How does an antibody grip a patch made mostly of loops, where acidic and basic side chains lie among exposed hydrophobic ones? It has to cover the greasy surface while finding partners for the polar groups it takes away from water. That is the problem posed by this site on a bacterial CRISPR-associated protein of the Csx3 family.

Target sequence: MVRFEVKELSEIDATLVEFEIVDGVLSVEEGFSIELPEVPFDKGVILSGRGPIWFYGRLLHAYHPSRWVAVFDPRLGAVVVASHWRGVSEGTVIPREKLR

Starting antibody Fv: VH: EVQLVQSGAEVKKPGASVKVSCKASGYDFTDSNFHWVRQAPGQGLEWIGGISLFTGGTYYRRKFQGRVTMTADTSTSTVYMELSSLRSEDTAVYYCARRINNYTVGRGGLAYWGQGTLVTVSS VL: DVQVTQSPSSLSASVGDRVTITCRSSQSLLGSSGTNYLSWYLHKPGKAPQLLIYDASNRASGVPDRFSGSGSGTDFTLTISSLQPEDFATYYCLQSLDEEMTFGQGTKVEIK

Here is the predicted structure of the unmutated complex.
């Protein structure tokens, strides 16, 4: 089972999508049957949570229509992996201090 | 209080370049998006481009692509706009402006403006 | 490219008049977040532009209550409920849906 929390980071125009895989390993069948949170696409999206690489692949694909998509790394902050907005470059690291 | 103070008026010949400065105070310079807007005599406002100090990205109106460069110096809290290959139709008042917050998309408005810099291009 | 067109191009009015200016966009400025990417400005010769309205309907700090913005999608309106002497100026809408922002051509409000 995957739990989602969705938070607005209004100062940077981003939606934080946090997930938690509850009670063990996420199966491929469950990972592709789960309904993902709807988010505004005229903002950025930051994905945060512990999960398998293929599940991050699904999440990134689903949220790719957003202005930009980042993945949270506890050591770095939010790393922008895809962007449709020239003012936010792929490879930009948004510091953890800005994600409050 | 946010203040944007621009460099003084310039007179240039066709084919030259001009570099206008905009010094910012009263806020965290590195979290800002700056924009440049001009008004030629008898014309409306025209957006030229912008620079994000949060991400380092620049974005220019297509008509100015290749002639405009926007840069910043964080040590002096100053943004710059350089316009090259000047023509008489580039005669205008040039304004720098800052967005109300450090938004990463087009939300909000241009809340803070410099006093303007007259650039005159004449032979 | 997103284009915005203002109407009228100019108008004459007296102090105390209600003034309405429209801005029409070539594409919807309404994002999936519900934000309308449109702002309104006042500009007088020799002065910097002044932000009046952002996100279509939000009054900027320090802007008098007589200024209001309305509309969504492609059609937007700036209303001045009771024109004051300091309101004779040129007014501009600005779309900011995409990175290339576009001003309308302006509406000059003159003393009748």
């Amino acid at each position: 089972m995957v739990r989602f929390e969705v938070k607005e980071l209004s100062e940077i125009d981003a939606t934080l999508v946090e997930f938690e895989i509850v009670d063990g390993v996420l199966s491929v069948e469950e990972g592709f049957s789960i309904e993902l949170p709807e988010v505004p696409f005229d903002k950025g999206v930051i994905l945060s949570g512990r999960g398998p690489i293929w599940f991050y692949g699904r999440l990134l694909h689903a949220y790719h229509p957003s202005r930009w998509v980042a993945v949270f790394d506890p050591r770095l902050g939010a790393v922008v992996v895809a962007s449709h907005w020239r003012g936010v470059s792929e490879g930009t690291v948004i510091p953890r201090e800005k994600l409050r | 209080e946010v203040q944007l103070v621009q460099s003084g008026a310039e007179v240039k010949k066709p084919g030259a370049s001009v570099k206008v400065s905009c010094k910012a105070s009263g806020y965290d310079f590195t979290d800002s998006n700056f924009h440049w807007v001009r008004q030629a005599p008898g014309q409306g406002l025209e957006w030229i481009g912008g620079i994000s100090l949060f991400t380092g990205g620049t974005y220019y109106r297509r008509k100015f692509q290749g002639r405009v460069t926007m840069t910043a110096d964080t040590s002096t809290s100053t943004v710059y706009m350089e316009l090259s290959s000047l023509r008489s139709e580039d005669t205008a008042v040039y304004y720098c402006a800052r967005r109300i917050n450090n938004y990463t998309v087009g939300r909000g408005g241009l809340a803070y403006w410099g006093q303007g810099t007259l650039v005159t291009v004449s032979s | 490219d997103v284009q915005v067109t203002q109407s009228p191009s100019s108008l004459s009015a007296s102090v105390g008049d209600r003034v309405t200016i429209t801005c029409r966009s070539s594409q919807s400025l309404l994002g999936s977040s519900g934000t309308n990417y449109l702002s309104w400005y006042l500009h007088k010769p020799g002065k910097a532009p002044q932000l009046l309205i952002y996100d279509a309907s939000n009054r900027a700090s320090g802007v008098p209550d007589r200024f209001s913005g309305s509309g969504s999608g492609t059609d937007f309106t700036l209303t001045i409920s009771s024109l004051q002497p300091e309101d004779f100026a040129t007014y501009y809408c600005l779309q900011s849906l995409d990175e290339e922002m576009t001003f309308g051509q302006g509406t000059k409000v003159e003393i009748k």

All structures and effects on binding here are a prediction model's estimates, plausible perhaps, but never measured. Antibody residues are marked heavy or light and numbered sequentially along each chain. Each round edits the working design, the best so far, and is judged against it.

Problem: Heavy F54, in CDR-H2, rests against target I94 and K98. What does adding a hydroxyl through F54Y do?

Solution: The edit is predicted to destabilize the complex greatly, and no reliable binding geometry emerges. The hydroxyl may be costly to bury against this largely nonpolar surface.

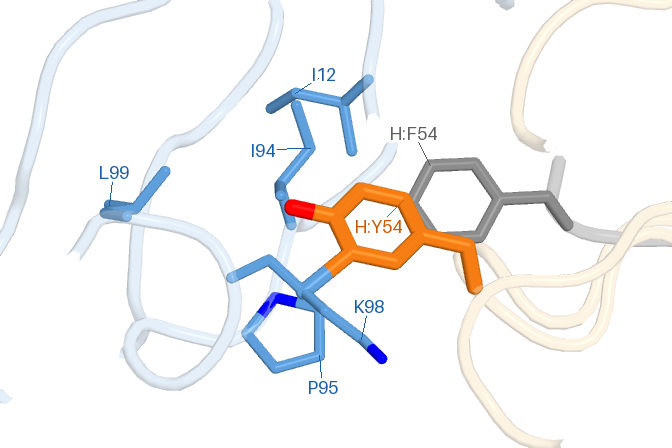
Heavy F54Y near target I94, P95 and K98, with the old side chain gray, the new one orange and target residues blue. Only one of the repeated predictions is pictured each time, with dashes for its possible hydrogen bonds; a bond that most other predictions lack is treated as absent in the text.

Problem: Heavy G106, in CDR-H3, only grazes target W85. How does an aromatic ring fare here, in G106Y?

Solution: Destabilization is predicted, with the antibody's placement uncertain. The loop may need glycine's flexibility or small size.

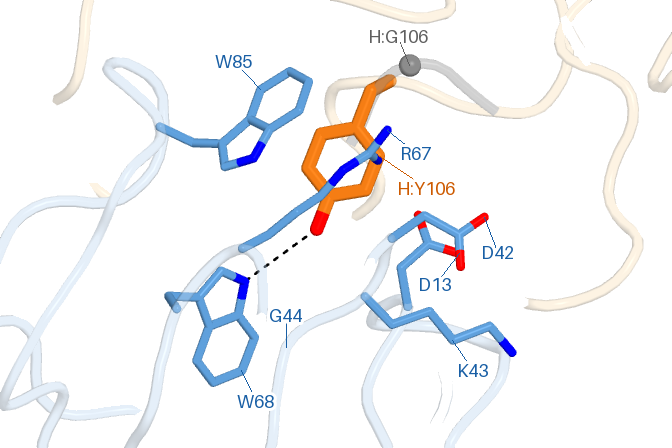
Heavy G106Y with target D42, R67 and W85.

Problem: Heavy D28, in CDR-H1, makes no lasting contact with the target. What follows from removing its charge with D28Q?

Solution: This is predicted to destabilize the complex and leaves the pose in doubt. The contacts do not explain why.

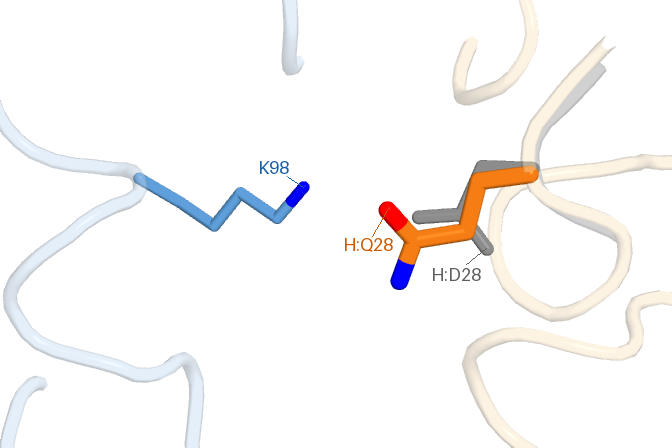
Heavy D28Q with target K98.

Problem: Heavy D31, in the same loop, forms a salt bridge with target K98. What happens with D31Q?

Solution: A large destabilization is predicted, without a dependable pose. Glutamine can hydrogen bond but is neutral, so the charge pairing probably matters.

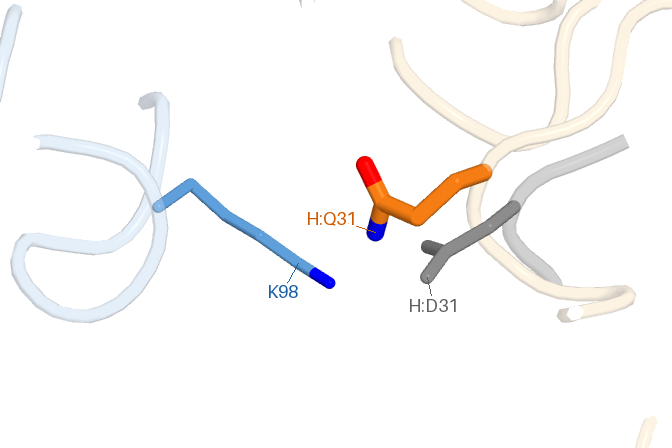
Heavy D31Q beside target K98.

Problem: Heavy N102, in CDR-H3, brushes target E11. What is the effect of the nonpolar edit N102V?

Solution: Valine is predicted to destabilize the complex, and its contacts cannot be placed with confidence. A branched, greasy side chain may suit neither the loop nor the nearby acid.

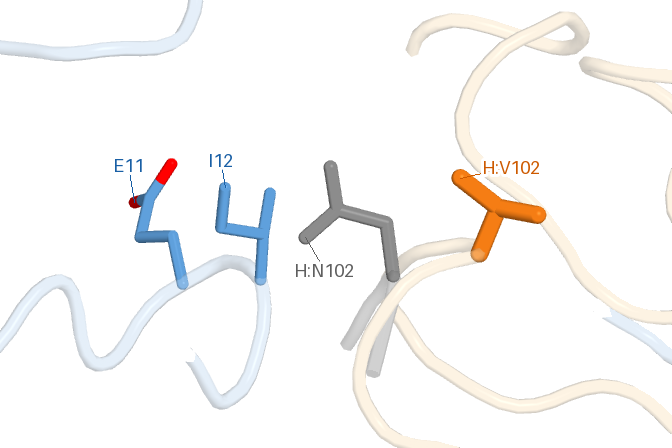
Heavy N102V, laid onto the earlier pose, with target E11 and I12.

Problem: Light S33, in CDR-L1, lies against target P40 and hydrogen bonds to target D42 through both backbone and side chain. What does S33F do?

Solution: It is predicted to destabilize the complex severely, leaving no trustworthy arrangement. Phenylalanine lacks the hydroxyl and probably crowds a close polar contact.

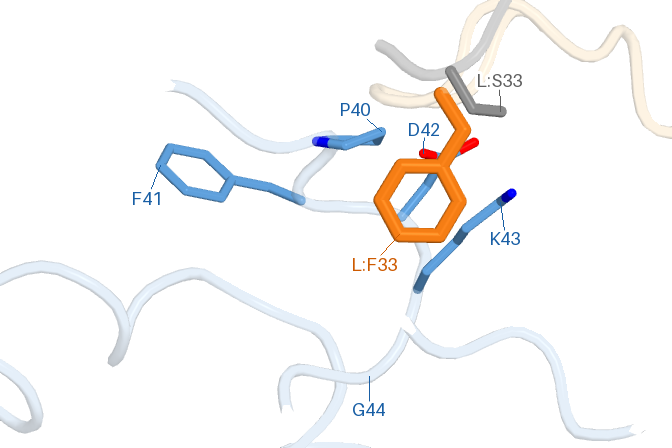
Light S33F, laid onto the earlier pose, with target P40 and D42.

Problem: Heavy V105, in CDR-H3, nestles against target D13, R67 and W85. How does the acid of V105E fare?

Solution: The prediction is a destabilized complex of uncertain geometry. Although target R67 offers an opposite charge, losing compact nonpolar packing may cost more.

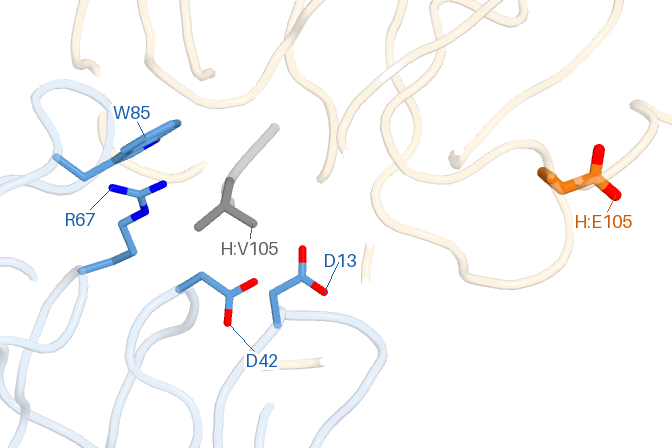
Heavy V105E, laid onto the earlier pose, with target D13, R67 and W85.

Problem: Light D98, in CDR-L3, has only a glancing contact with target W85. What does D98S change?

Solution: The edit is predicted to stabilize the complex and joins the working design. Serine still only skims target W85, and the salt bridge from light E100 to target R86 disappears, so the contacts do not explain the gain. Thinning a run of three acids may ease repulsion within the loop.

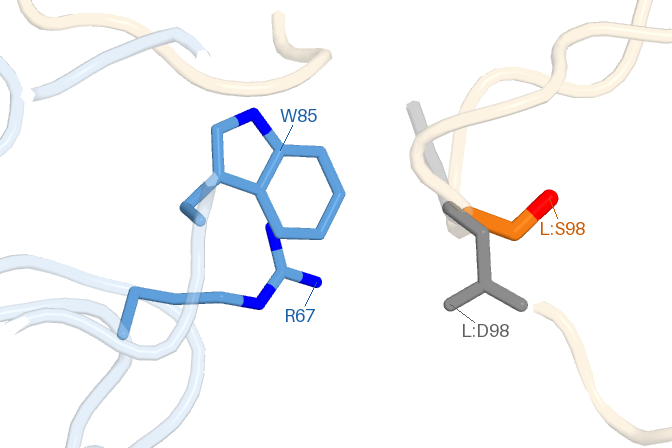
Light D98S with target R67 and W85.

Problem: Heavy N101, in CDR-H3, has no consistent target partner. What comes of the similarly shaped acid in N101D?

Solution: Strong destabilization is predicted, and the pose becomes unreliable. No direct contact accounts for this, though the charge might disturb the loop or repel target E11.

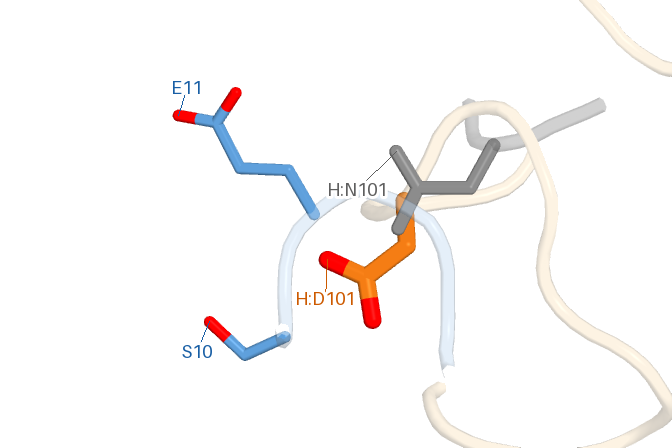
Heavy N101D with target S10 and E11.

Problem: Heavy V105 now leans on target R67 and W85. What does a positive charge do, in V105R?

Solution: Arginine is predicted to destabilize the complex greatly, with no clear docking. Since both charges fare poorly, the position probably favors a small nonpolar side chain.

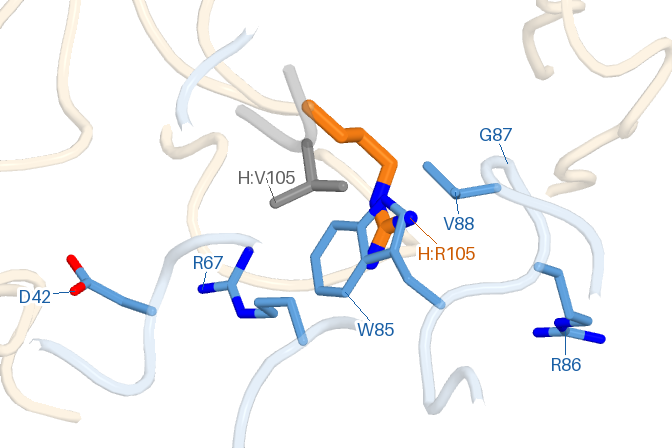
Heavy V105R, laid onto the earlier pose, with target R67 and W85.

Problem: Heavy T55, in CDR-H2, hydrogen bonds to the backbone of target G87 and touches target V88 and T92. What happens with T55F?

Solution: This edit is predicted to stabilize the complex and is carried forward. The ring lies against target W68 and V88, while the residue's backbone hydrogen bonds to target T92 and the backbone of target S89. The backbone of heavy G56 also bonds to target S89. Farther off, light S32 gains a bond to the backbone of target D42, and light Y37 replaces heavy V105 against target R67. Covering hydrophobic surface likely helps seat the loop for backbone pairing.

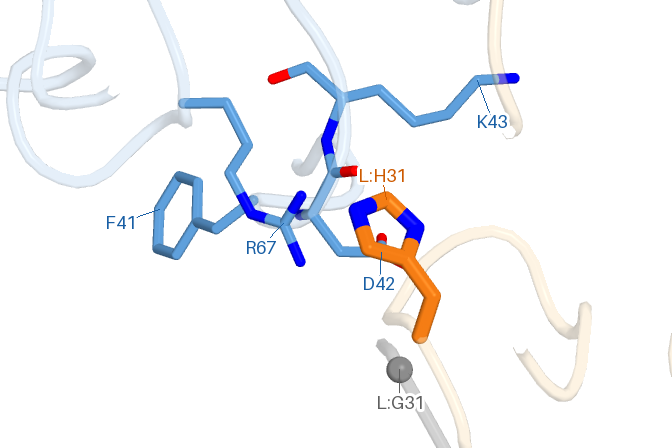
Light G31H, laid onto the earlier pose, with target D42.



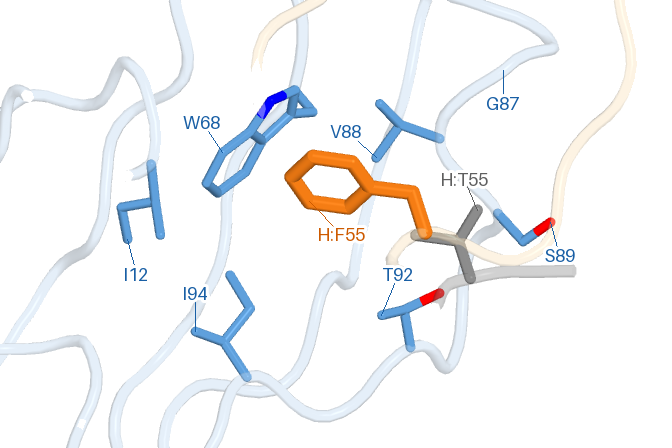
Heavy T55F with target W68, V88, S89 and T92.

Problem: Light S98 makes only faint contact with target W85. What does the larger, greasier side chain of S98L do?

Solution: Predicted stability is about the same, so serine stays. Leucine hardly reaches target W85 either, although heavy Y59 gains contact with target R86. The position seems to offer little packing.

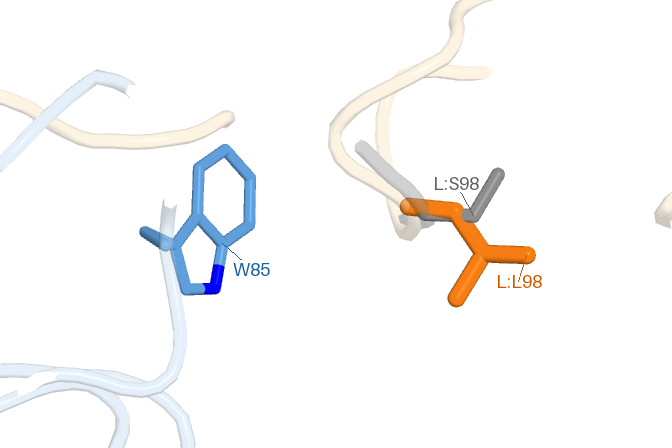
Light S98L beside target W85.

Problem: Light E99, in CDR-L3, sits against target W85 and R86 and hydrogen bonds to the latter's backbone. What follows from shortening it with E99D?

Solution: Stabilization is predicted, and the working design takes the edit. Aspartate keeps those contacts and adds a salt bridge and a bond from its own backbone, both to target R86. Heavy Y59 also meets that arginine, while light Y37 leaves target R67. The shorter acid probably holds its charge at a better distance.

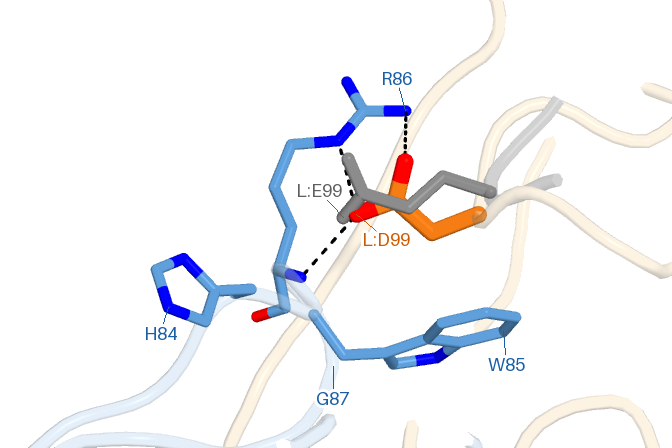
Light E99D with target W85, R86 and G87.

Problem: Heavy T104, in CDR-H3, now rests on target D13. What does stiffening the loop with T104P do?

Solution: The complex is predicted to be about as stable as before, and threonine remains. Proline touches target V88 and makes a backbone hydrogen bond to target W85, while heavy S52 and F55 gain packing. However, heavy Y103 loses its hold on target K98, and heavy D31 nears the like charge of target E11. Gains and losses plausibly cancel.

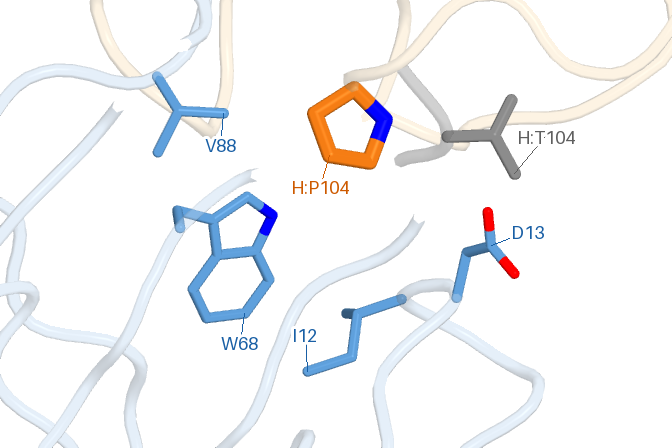
Heavy T104P with target D13 and V88.

Problem: Light L97, in CDR-L3, hydrogen bonds to target R67 through its backbone. How does L97Q fare?

Solution: Glutamine is predicted to destabilize the complex greatly. The backbone bond survives and light S32 gains one to target D42, but heavy F54 loses contact with target I94. These shifts hardly explain so large an effect, and leucine may support the antibody's own loops.

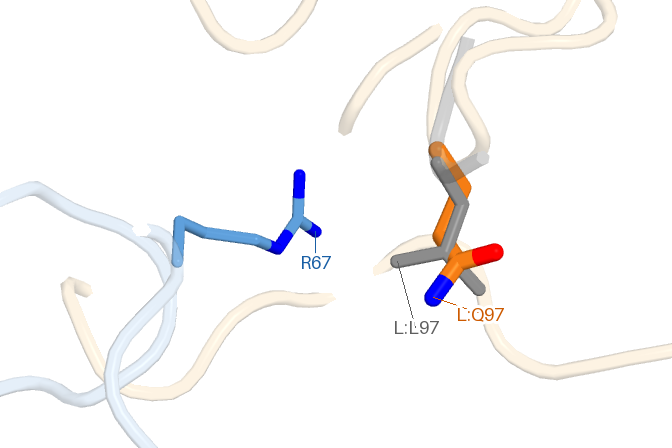
Light L97Q beside target R67.

One round belongs between heavy V105R and heavy T55F, and is judged against the working design of that stage.

Problem: Light G31, in CDR-L1, scarcely meets target D42. What does G31H do?

Solution: It is predicted to destabilize the complex greatly, with no settled pose. Histidine may distort the loop that grips target D42.

The best design combines light D98S, heavy T55F and light E99D, and is predicted to form a far more stable complex than the start: VH: EVQLVQSGAEVKKPGASVKVSCKASGYDFTDSNFHWVRQAPGQGLEWIGGISLFFGGTYYRRKFQGRVTMTADTSTSTVYMELSSLRSEDTAVYYCARRINNYTVGRGGLAYWGQGTLVTVSS VL: DVQVTQSPSSLSASVGDRVTITCRSSQSLLGSSGTNYLSWYLHKPGKAPQLLIYDASNRASGVPDRFSGSGSGTDFTLTISSLQPEDFATYYCLQSLSDEMTFGQGTKVEIK

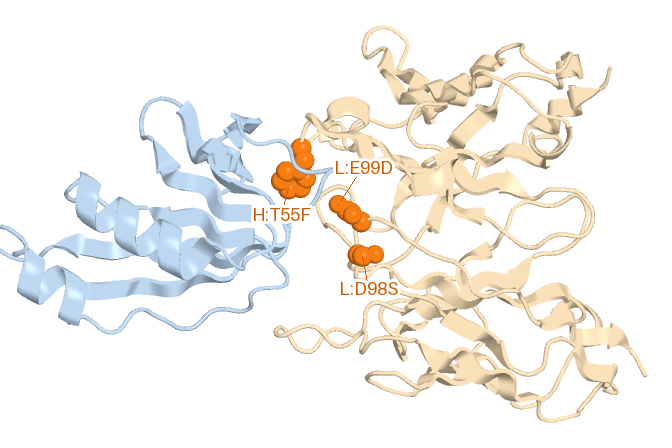
The final complex, with the target pale blue, the binder pale orange and side chains that differ from the start as orange spheres.

The predictions favor phenylalanines at heavy 54 and 55, covering target I94, W68 and V88, and aspartates at heavy 31 and light 99, paired with target K98 and R86. They favor hydroxyl groups at light 32, 33 and 37 around target D42, a compact valine at heavy 105, and a neutral residue at light 98. They disfavor a hydroxyl on heavy F54, charge at heavy 105, and bulk at light 31, light 33 or heavy 106. They also favor keeping heavy D28, N101 and N102 and light L97, even though those side chains do little directly against the target.